# Mutating a nanobody against a bacterial single-stranded DNA-binding protein

Target, bacterial single-stranded DNA-binding protein: MIDVNKLLEEAIRETENLKEGEVFLVRDLFKGYMWNRIAVNERLLLGILFLNYVHTNKGCLQAIEKTSSHQQKYKKTQRY

Starting nanobody, numbered sequentially along its chain: QVQLQESGGGLVQPGGSLTLSCAASGYLDSNNIMGWFRQAPGKENEGVAAIMIGNGATTYADSVKGRFTISRDNAKDTVYLRMNSLKPEDTAIYYCASVDVDRRLGRTTYYWGQGTQVTVSS

Co-folded model of the target and the binder:
């Protein structure tokens, strides 16, 4: 159905709308109804691909501590 | 081409534990993710846990967070799924998969094992 690479591109694009200091989960980058349509397999792959993107990209995103329910949190940062 | 062999399935009581193993043979460099997926009768295939080859990052489905742990033995090209606090809902055939995600071409390719049955029943 939906290629996970397109989901990753959409997620990355949405991070451009975040303000410095905002903390988010990957699912926050999608409208709720759109997130609910993404199959579990694609959500799983998207989660690990987004984490990898943040680790390998010197952009404005930082992986931070996980929530108490073990969800990976991210923070929008500023770079010069 | 990657070949995958699962092991470790079986019958266990609710609340019990099992560890699944997935031995990979063949070339893995083009496959950047290893994962566990499950299929219960009458349901669609559901991703359970994944680990990124190279950096060891992991992710889990919401239904198994806190109960299951995926890990990798770097020396043996083996991926494990430790399953604790098992519930009847975890009953399924568990498949190991190697996933090649090609961002340049926009393609995702799965290489599947044969599956191992996990049954959680009193």
């Amino acid at each position: 159905m939906i290629d996970v690479n397109k989901l990753l591109e959409e997620a990355i694009r949405e991070t451009e709308n975040l303000k410095e200091g905002e903390v988010f989960l990957v699912r926050d980058l999608f409208k709720g109804y759109m997130w609910n349509r993404i199959a579990v397999n694609e959500r799983l792959l998207l989660g690990i691909l987004f984490l990898n993107y943040v680790h390998t990209n010197k952009g404005c995103l930082q992986a931070i501590e996980k929530t108490s329910s073990h969800q990976q949190k991210y923070k929008k940062t500023q770079r010069y | 081409q990657v070949q995958l062999q699962e092991s470790g399935g079986g019958l266990v009581q609710p609340g019990g534990s099992l560890t699944l193993s997935c031995a990979a043979s063949g070339y893995l460099d083009s496959n950047n993710i290893m994962g566990w997926f499950r299929q219960a009768p009458g349901k669609e295939n559901e991703g359970v846990a994944a680990i990124m080859i190279g950096n060891g990052a992991t992710t889990y489905a919401d239904s198994v967070k806190g109960r299951f742990t995926i890990s990798r033995d770097n020396a043996k090209d083996t991926v494990y799924l430790r399953m604790n606090s098992l519930k009847p809902e975890d009953t399924a055939i568990y498949y190991c998969a190697s996933v090649d995600v090609d961002r340049r071409l926009g393609r995702t390719t799965y290489y599947w094992g044969q599956g191992t049955q996990v049954t959680v029943s009193s």

All structures and binding outcomes here are computed predictions, not measurements.

## 1. Ile51 to Phe

What happens when the binder's Ile51, in CDR2, becomes aromatic?

Result: Computed binding is about the same, and the starting design remains the incumbent, the best design so far. Both side chains only graze the target's Ile48, so the ring probably has little to act on.

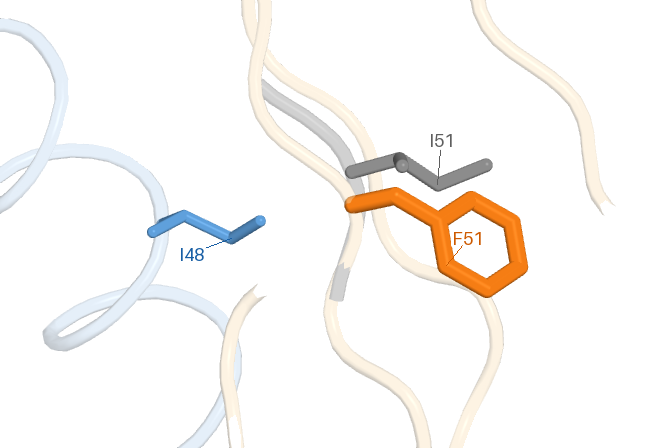
Ile51 to Phe, with the old side chain in gray, the new one in orange and the target's Ile48 in blue. The close-ups each come from a single predicted structure, whose polar contacts are dashed; a bond that most other predictions lack is treated as absent in the text.

## 2. Ala50 to Ile

How does a larger hydrophobic residue fare at this CDR2 position?

Result: The mutant comes out far behind in the prediction and is dropped. Ala50 rests against the target's Leu44, whereas the mutant cannot be placed reliably. A space that suits a methyl group may be too tight for branched isoleucine.

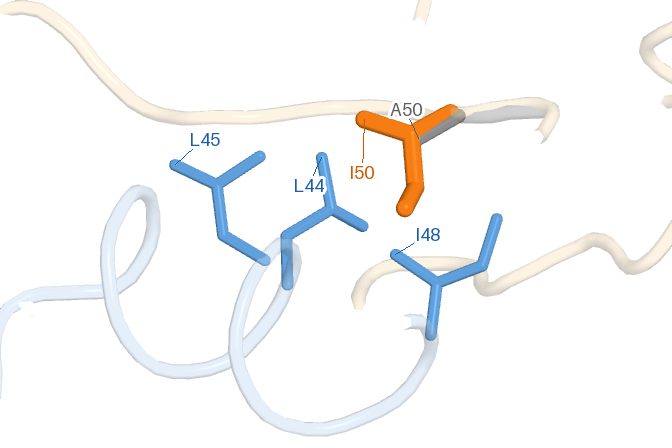
Ala50 to Ile, overlaid on the incumbent's pose, with target Leu44, Leu45 and Ile48.

## 3. Gly106 to His

Does adding a side chain here in CDR3 matter?

Result: The prediction hardly moves, so Gly106 stays. Glycine lightly brushes the target's Asp3 and Asn5. Histidine also reaches the target's Glu9, but all these contacts remain marginal.

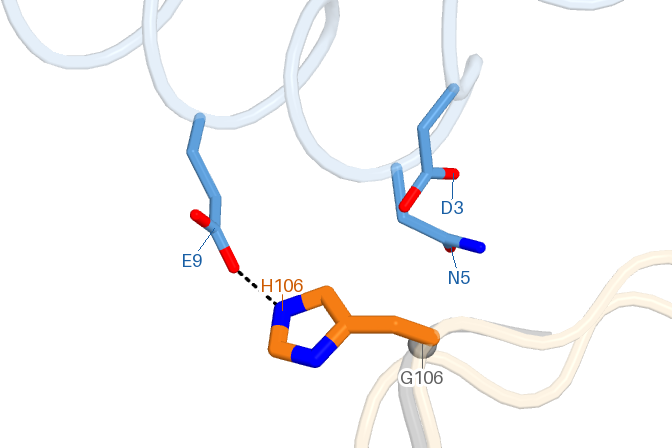
Gly106 to His, with target Asp3, Asn5 and Glu9.

## 4. Met52 to Asp

What does a negative charge do at this CDR2 position?

Result: Computed binding goes down, and Met52 is retained. Methionine lies against the target's Ile48 and Asn52, while the mutant has no dependable pose. Aspartate is short and costly to strip of water, which may make it a poor neighbour for isoleucine.

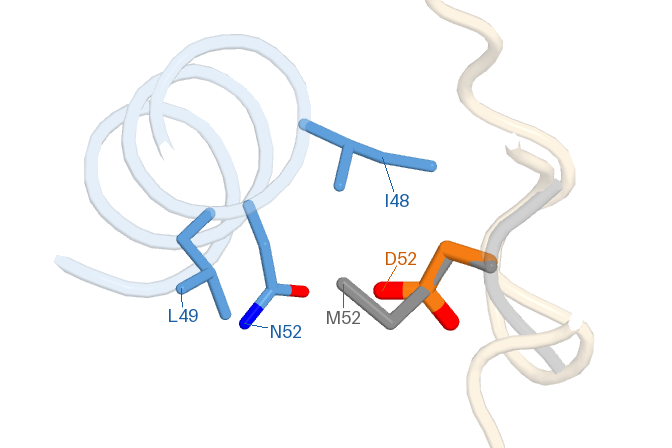
Met52 to Asp, overlaid on the incumbent's pose, with target Ile48, Leu49 and Asn52.

## 5. Ile33 to Asp

How does the same charge fare in CDR1?

Result: The mutation is expected to hurt and is discarded. Ile33 nestles against Leu45, Ile48 and Leu49 on a target helix. The mutant's placement is uncertain, but a likely problem is that these hydrocarbon side chains offer a carboxylate no partner.

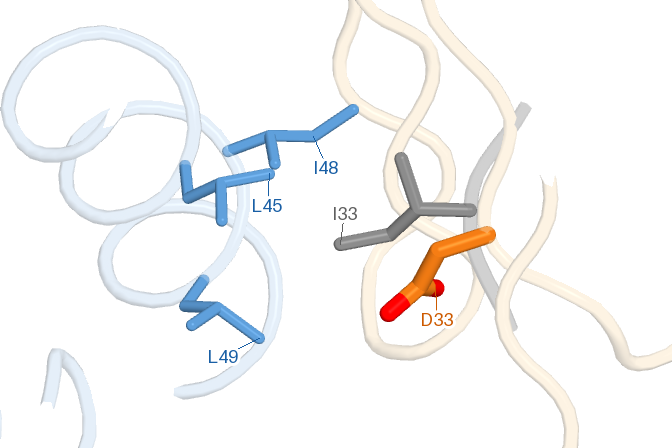
Ile33 to Asp, overlaid on the incumbent's pose, with target Leu45, Ile48 and Leu49.

## 6. Val99 to Tyr

What follows when this CDR3 valine becomes aromatic?

Result: The modelled interface deteriorates sharply, so Val99 stays. Valine contacts the target's Leu45, and no trustworthy arrangement emerges with tyrosine. Its bulky ring, its polar hydroxyl or both may be hard to accommodate.

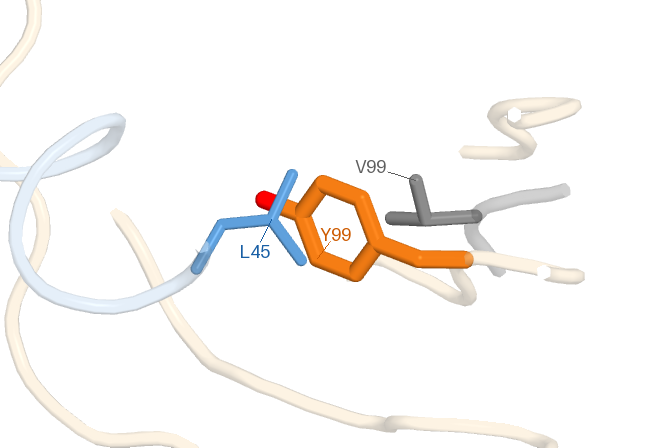
Val99 to Tyr, with target Leu45.

## 7. Ile51 to Leu

Does moving the branch of this CDR2 side chain make a difference?

Result: The mutant is roughly level in silico and is not adopted. Leucine, like isoleucine and phenylalanine, only skims the target's Ile48, suggesting that this position contributes little to the interface.

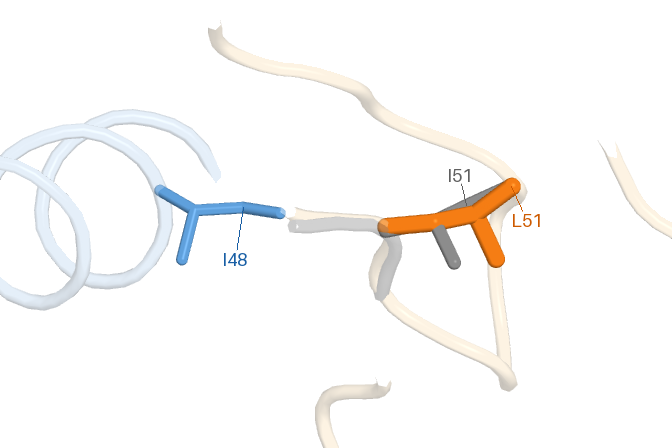
Ile51 to Leu, with target Ile48.

## 8. Tyr110 to Trp

What does a larger ring do at this CDR3 position?

Result: The mutant underperforms in silico, and Tyr110 is kept. Tyrosine makes only glancing contact with the target's Asn41 and Leu45, and the mutant's pose is unresolved. Such slight contacts do not explain the loss.

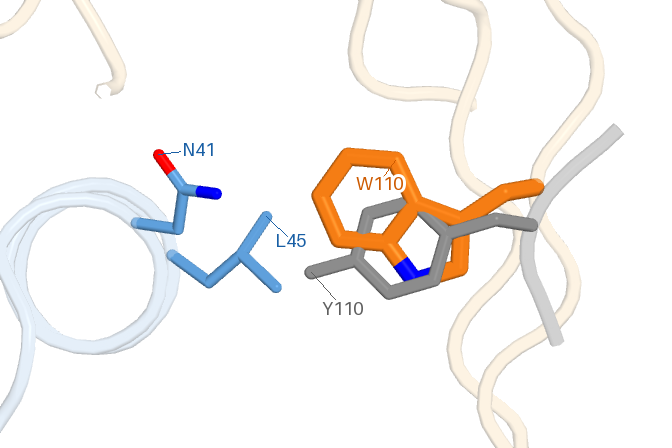
Tyr110 to Trp, with target Asn41 and Leu45.

## 9. Met52 to Arg

How does a long, positive side chain compare with the CDR2 methionine?

Result: Arginine comes out behind in the prediction and is set aside. Methionine's contacts with the target's Ile48 and Asn52 give way to an uncertain pose. With both charges faring poorly, the cost of burying a charge is a plausible cause.

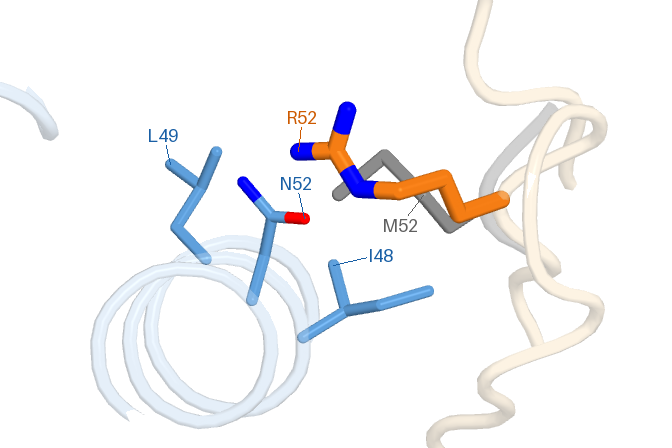
Met52 to Arg, overlaid on the incumbent's pose, with target Ile48, Leu49 and Asn52.

## 10. Met52 to Tyr

What about an uncharged ring at the same position?

Result: Computed binding falls, leaving the incumbent in place. The mutant cannot be positioned with confidence. A rigid ring may fit against the target's Ile48 and Asn52 less easily than slender, flexible methionine.

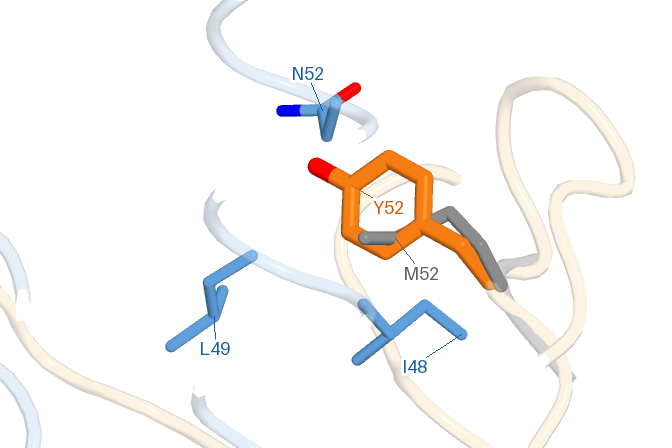
Met52 to Tyr, with target Ile48, Leu49 and Asn52.

## 11. Val101 to Gln

What is the effect of a polar amide here in CDR3?

Result: The modelled interface deteriorates, and Val101 remains. Valine makes a hydrophobic contact with the target's Leu49, while glutamine's contacts cannot be assigned reliably. A longer, polar side chain probably matches that leucine less well.

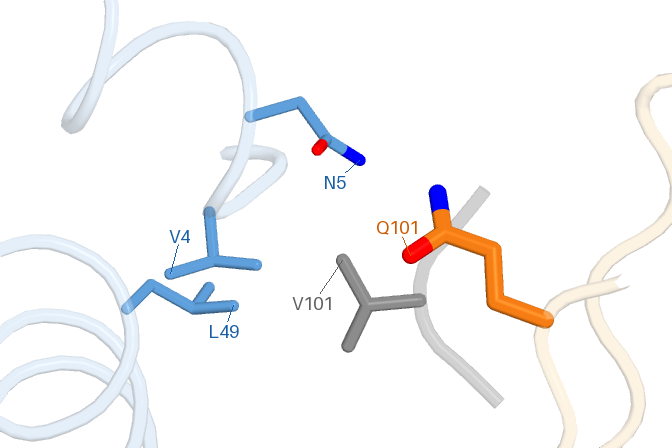
Val101 to Gln, overlaid on the incumbent's pose, with target Val4, Asn5 and Leu49.

## 12. Val101 to Lys

How does this position respond to a positive charge?

Result: Computed binding goes down steeply, and the mutation is rejected. No convincing pose replaces the one in which valine meets the target's Leu49. Lysine adds charge to length and polarity, which may be why it fares worse than glutamine.

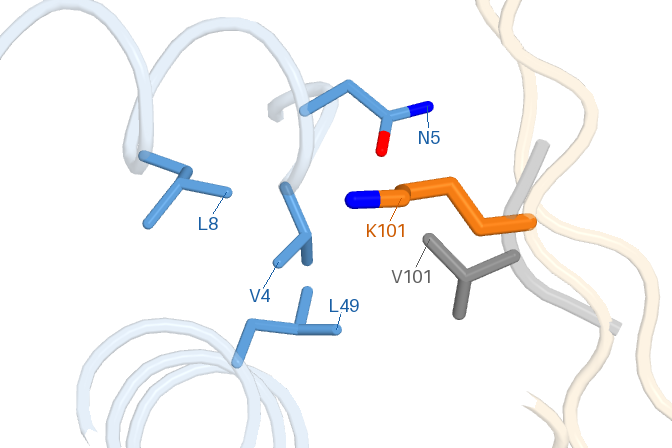
Val101 to Lys, with target Val4, Asn5, Leu8 and Leu49.

## 13. Thr58 to Gln

What does a longer polar residue do at this CDR2 position?

Result: The mutation is expected to be about neutral, so Thr58 stays. Either residue has only faint contact with the target's Ile48, and the extra reach finds no new partner.

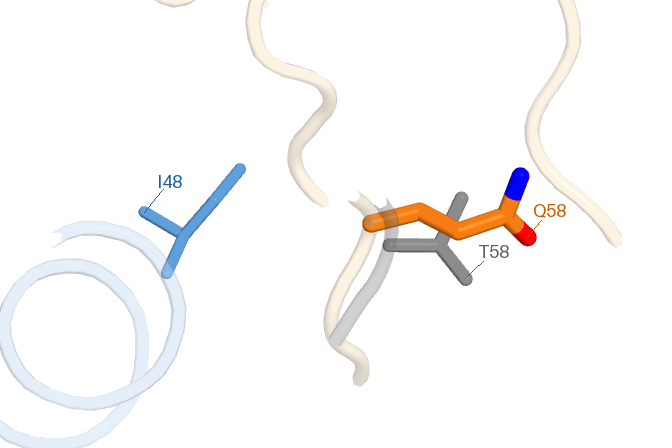
Thr58 to Gln, with target Ile48.

## 14. Thr59 to Asn

What happens when the neighbouring CDR2 threonine becomes an amide?

Result: The mutant comes out far ahead in the prediction and becomes the incumbent. Thr59 sits against the target's Leu44 and Ile48. Asn59 keeps those contacts and adds a hydrogen bond to the backbone of Leu44. That bond probably explains the gain, anchoring the binder without sacrificing packing.

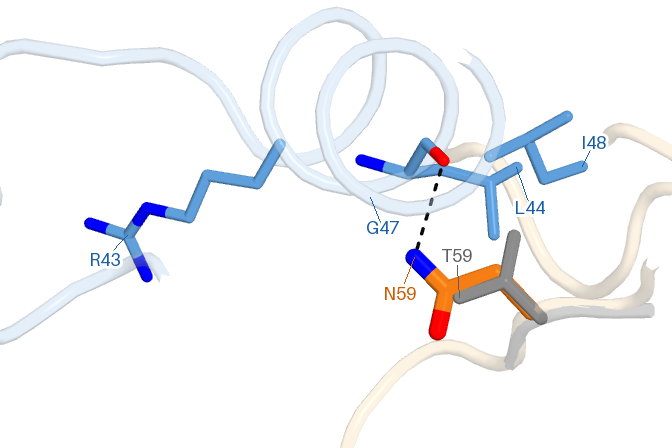
Thr59 to Asn, with target Arg43, Leu44, Gly47 and Ile48.

## 15. Ile33 to Met

With Asn59 in the binder, how does a flexible hydrophobic residue fare in CDR1?

Result: Computed binding holds about steady, and Ile33 is kept. Methionine covers the same target residues, Leu45, Ile48 and Leu49, although the binder's Val99 loses contact with Leu45. Set beside the aspartate mutant, this suggests that hydrophobicity matters more here than exact shape.

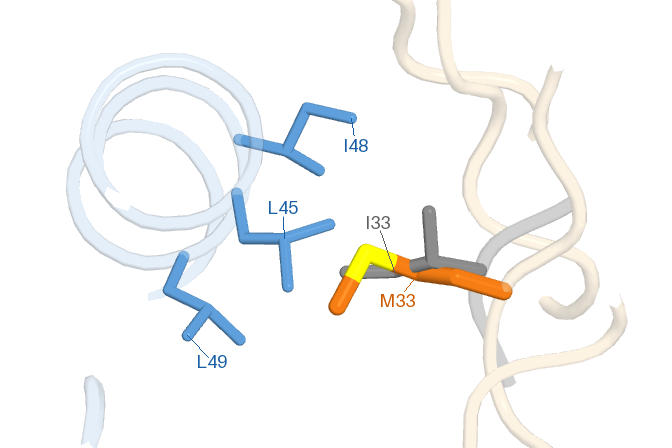
Ile33 to Met, with target Leu45, Ile48 and Leu49.

## 16. Met52 to Gln

How does a neutral amide compare with the CDR2 methionine?

Result: The two perform about equally in silico, so Met52 stays. Glutamine retains contact with the target's Ile48 but not Asn52, and the binder's Ala57 loses touch with the target's Leu51. Unlike aspartate, arginine and tyrosine, glutamine is both uncharged and close to methionine in shape, which may be why it is tolerated.

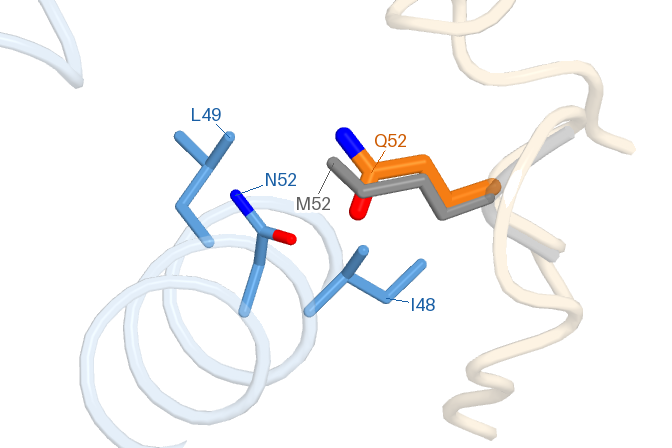
Met52 to Gln, with target Ile48, Leu49 and Asn52.

## 17. Ala57 to Leu

How does a larger hydrophobic residue fare at this CDR2 site?

Result: The modelled interface improves, and the mutant becomes the incumbent. Ala57 contacts only the target's Leu51, whereas Leu57 also reaches its Asn52 and His55. The binder's Asn59 gains a contact with the target's Gly47 as well. Leucine appears to cover helix surface that alanine leaves open.

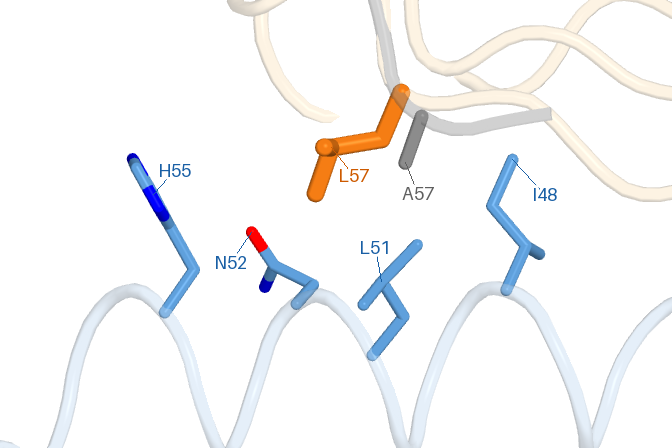
Ala57 to Leu, with target Ile48, Leu51, Asn52 and His55.

## What this target wants from a binder

The best design carries Thr59 to Asn and Ala57 to Leu. It far outperforms the starting nanobody in silico, and its interface is predicted with confidence.

Final nanobody: QVQLQESGGGLVQPGGSLTLSCAASGYLDSNNIMGWFRQAPGKENEGVAAIMIGNGLTNYADSVKGRFTISRDNAKDTVYLRMNSLKPEDTAIYYCASVDVDRRLGRTTYYWGQGTQVTVSS

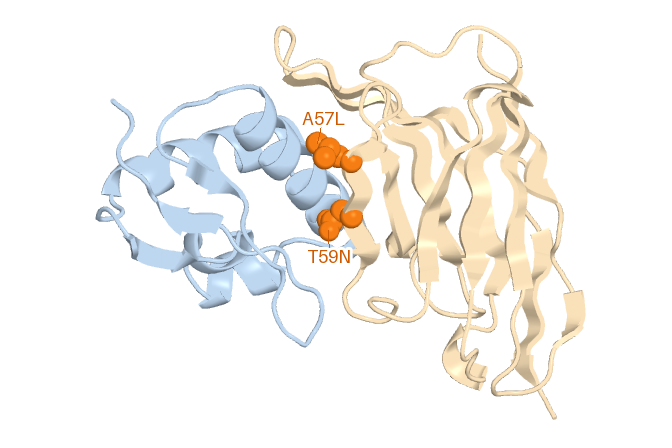
The final complex, with the target in pale blue, the binder in pale orange and the binder's mutated Leu57 and Asn59 side chains as orange spheres.

The predictions favor a binder that covers the target's helical stretch from Val40 to His55. Binder positions 33, 50, 52, 99 and 101 meet its hydrophobic face of Leu44, Leu45, Ile48 and Leu49. Around that core, the binder's Asn45 and Gly47 backbone hydrogen-bond to the target's Asn41, and the binder's Asn55 to the target's Asn52, though no mutant tests these bonds.

On the binder, the predictions favor asparagine at 59, where it bonds to the target's backbone, and leucine at 57, where there seems to be room for more packing. They also favor hydrophobic isoleucine or methionine at 33, small alanine at 50, flexible and uncharged methionine or glutamine at 52, and compact valine at 99 and 101. The mutations tried at 51, 58 and 106 make little difference.

The changes to avoid, all expected to hurt, are aspartate at 33, a charge or tyrosine at 52, long polar or charged side chains at 101, and the bulkier replacements tried at 50, 99 and 110.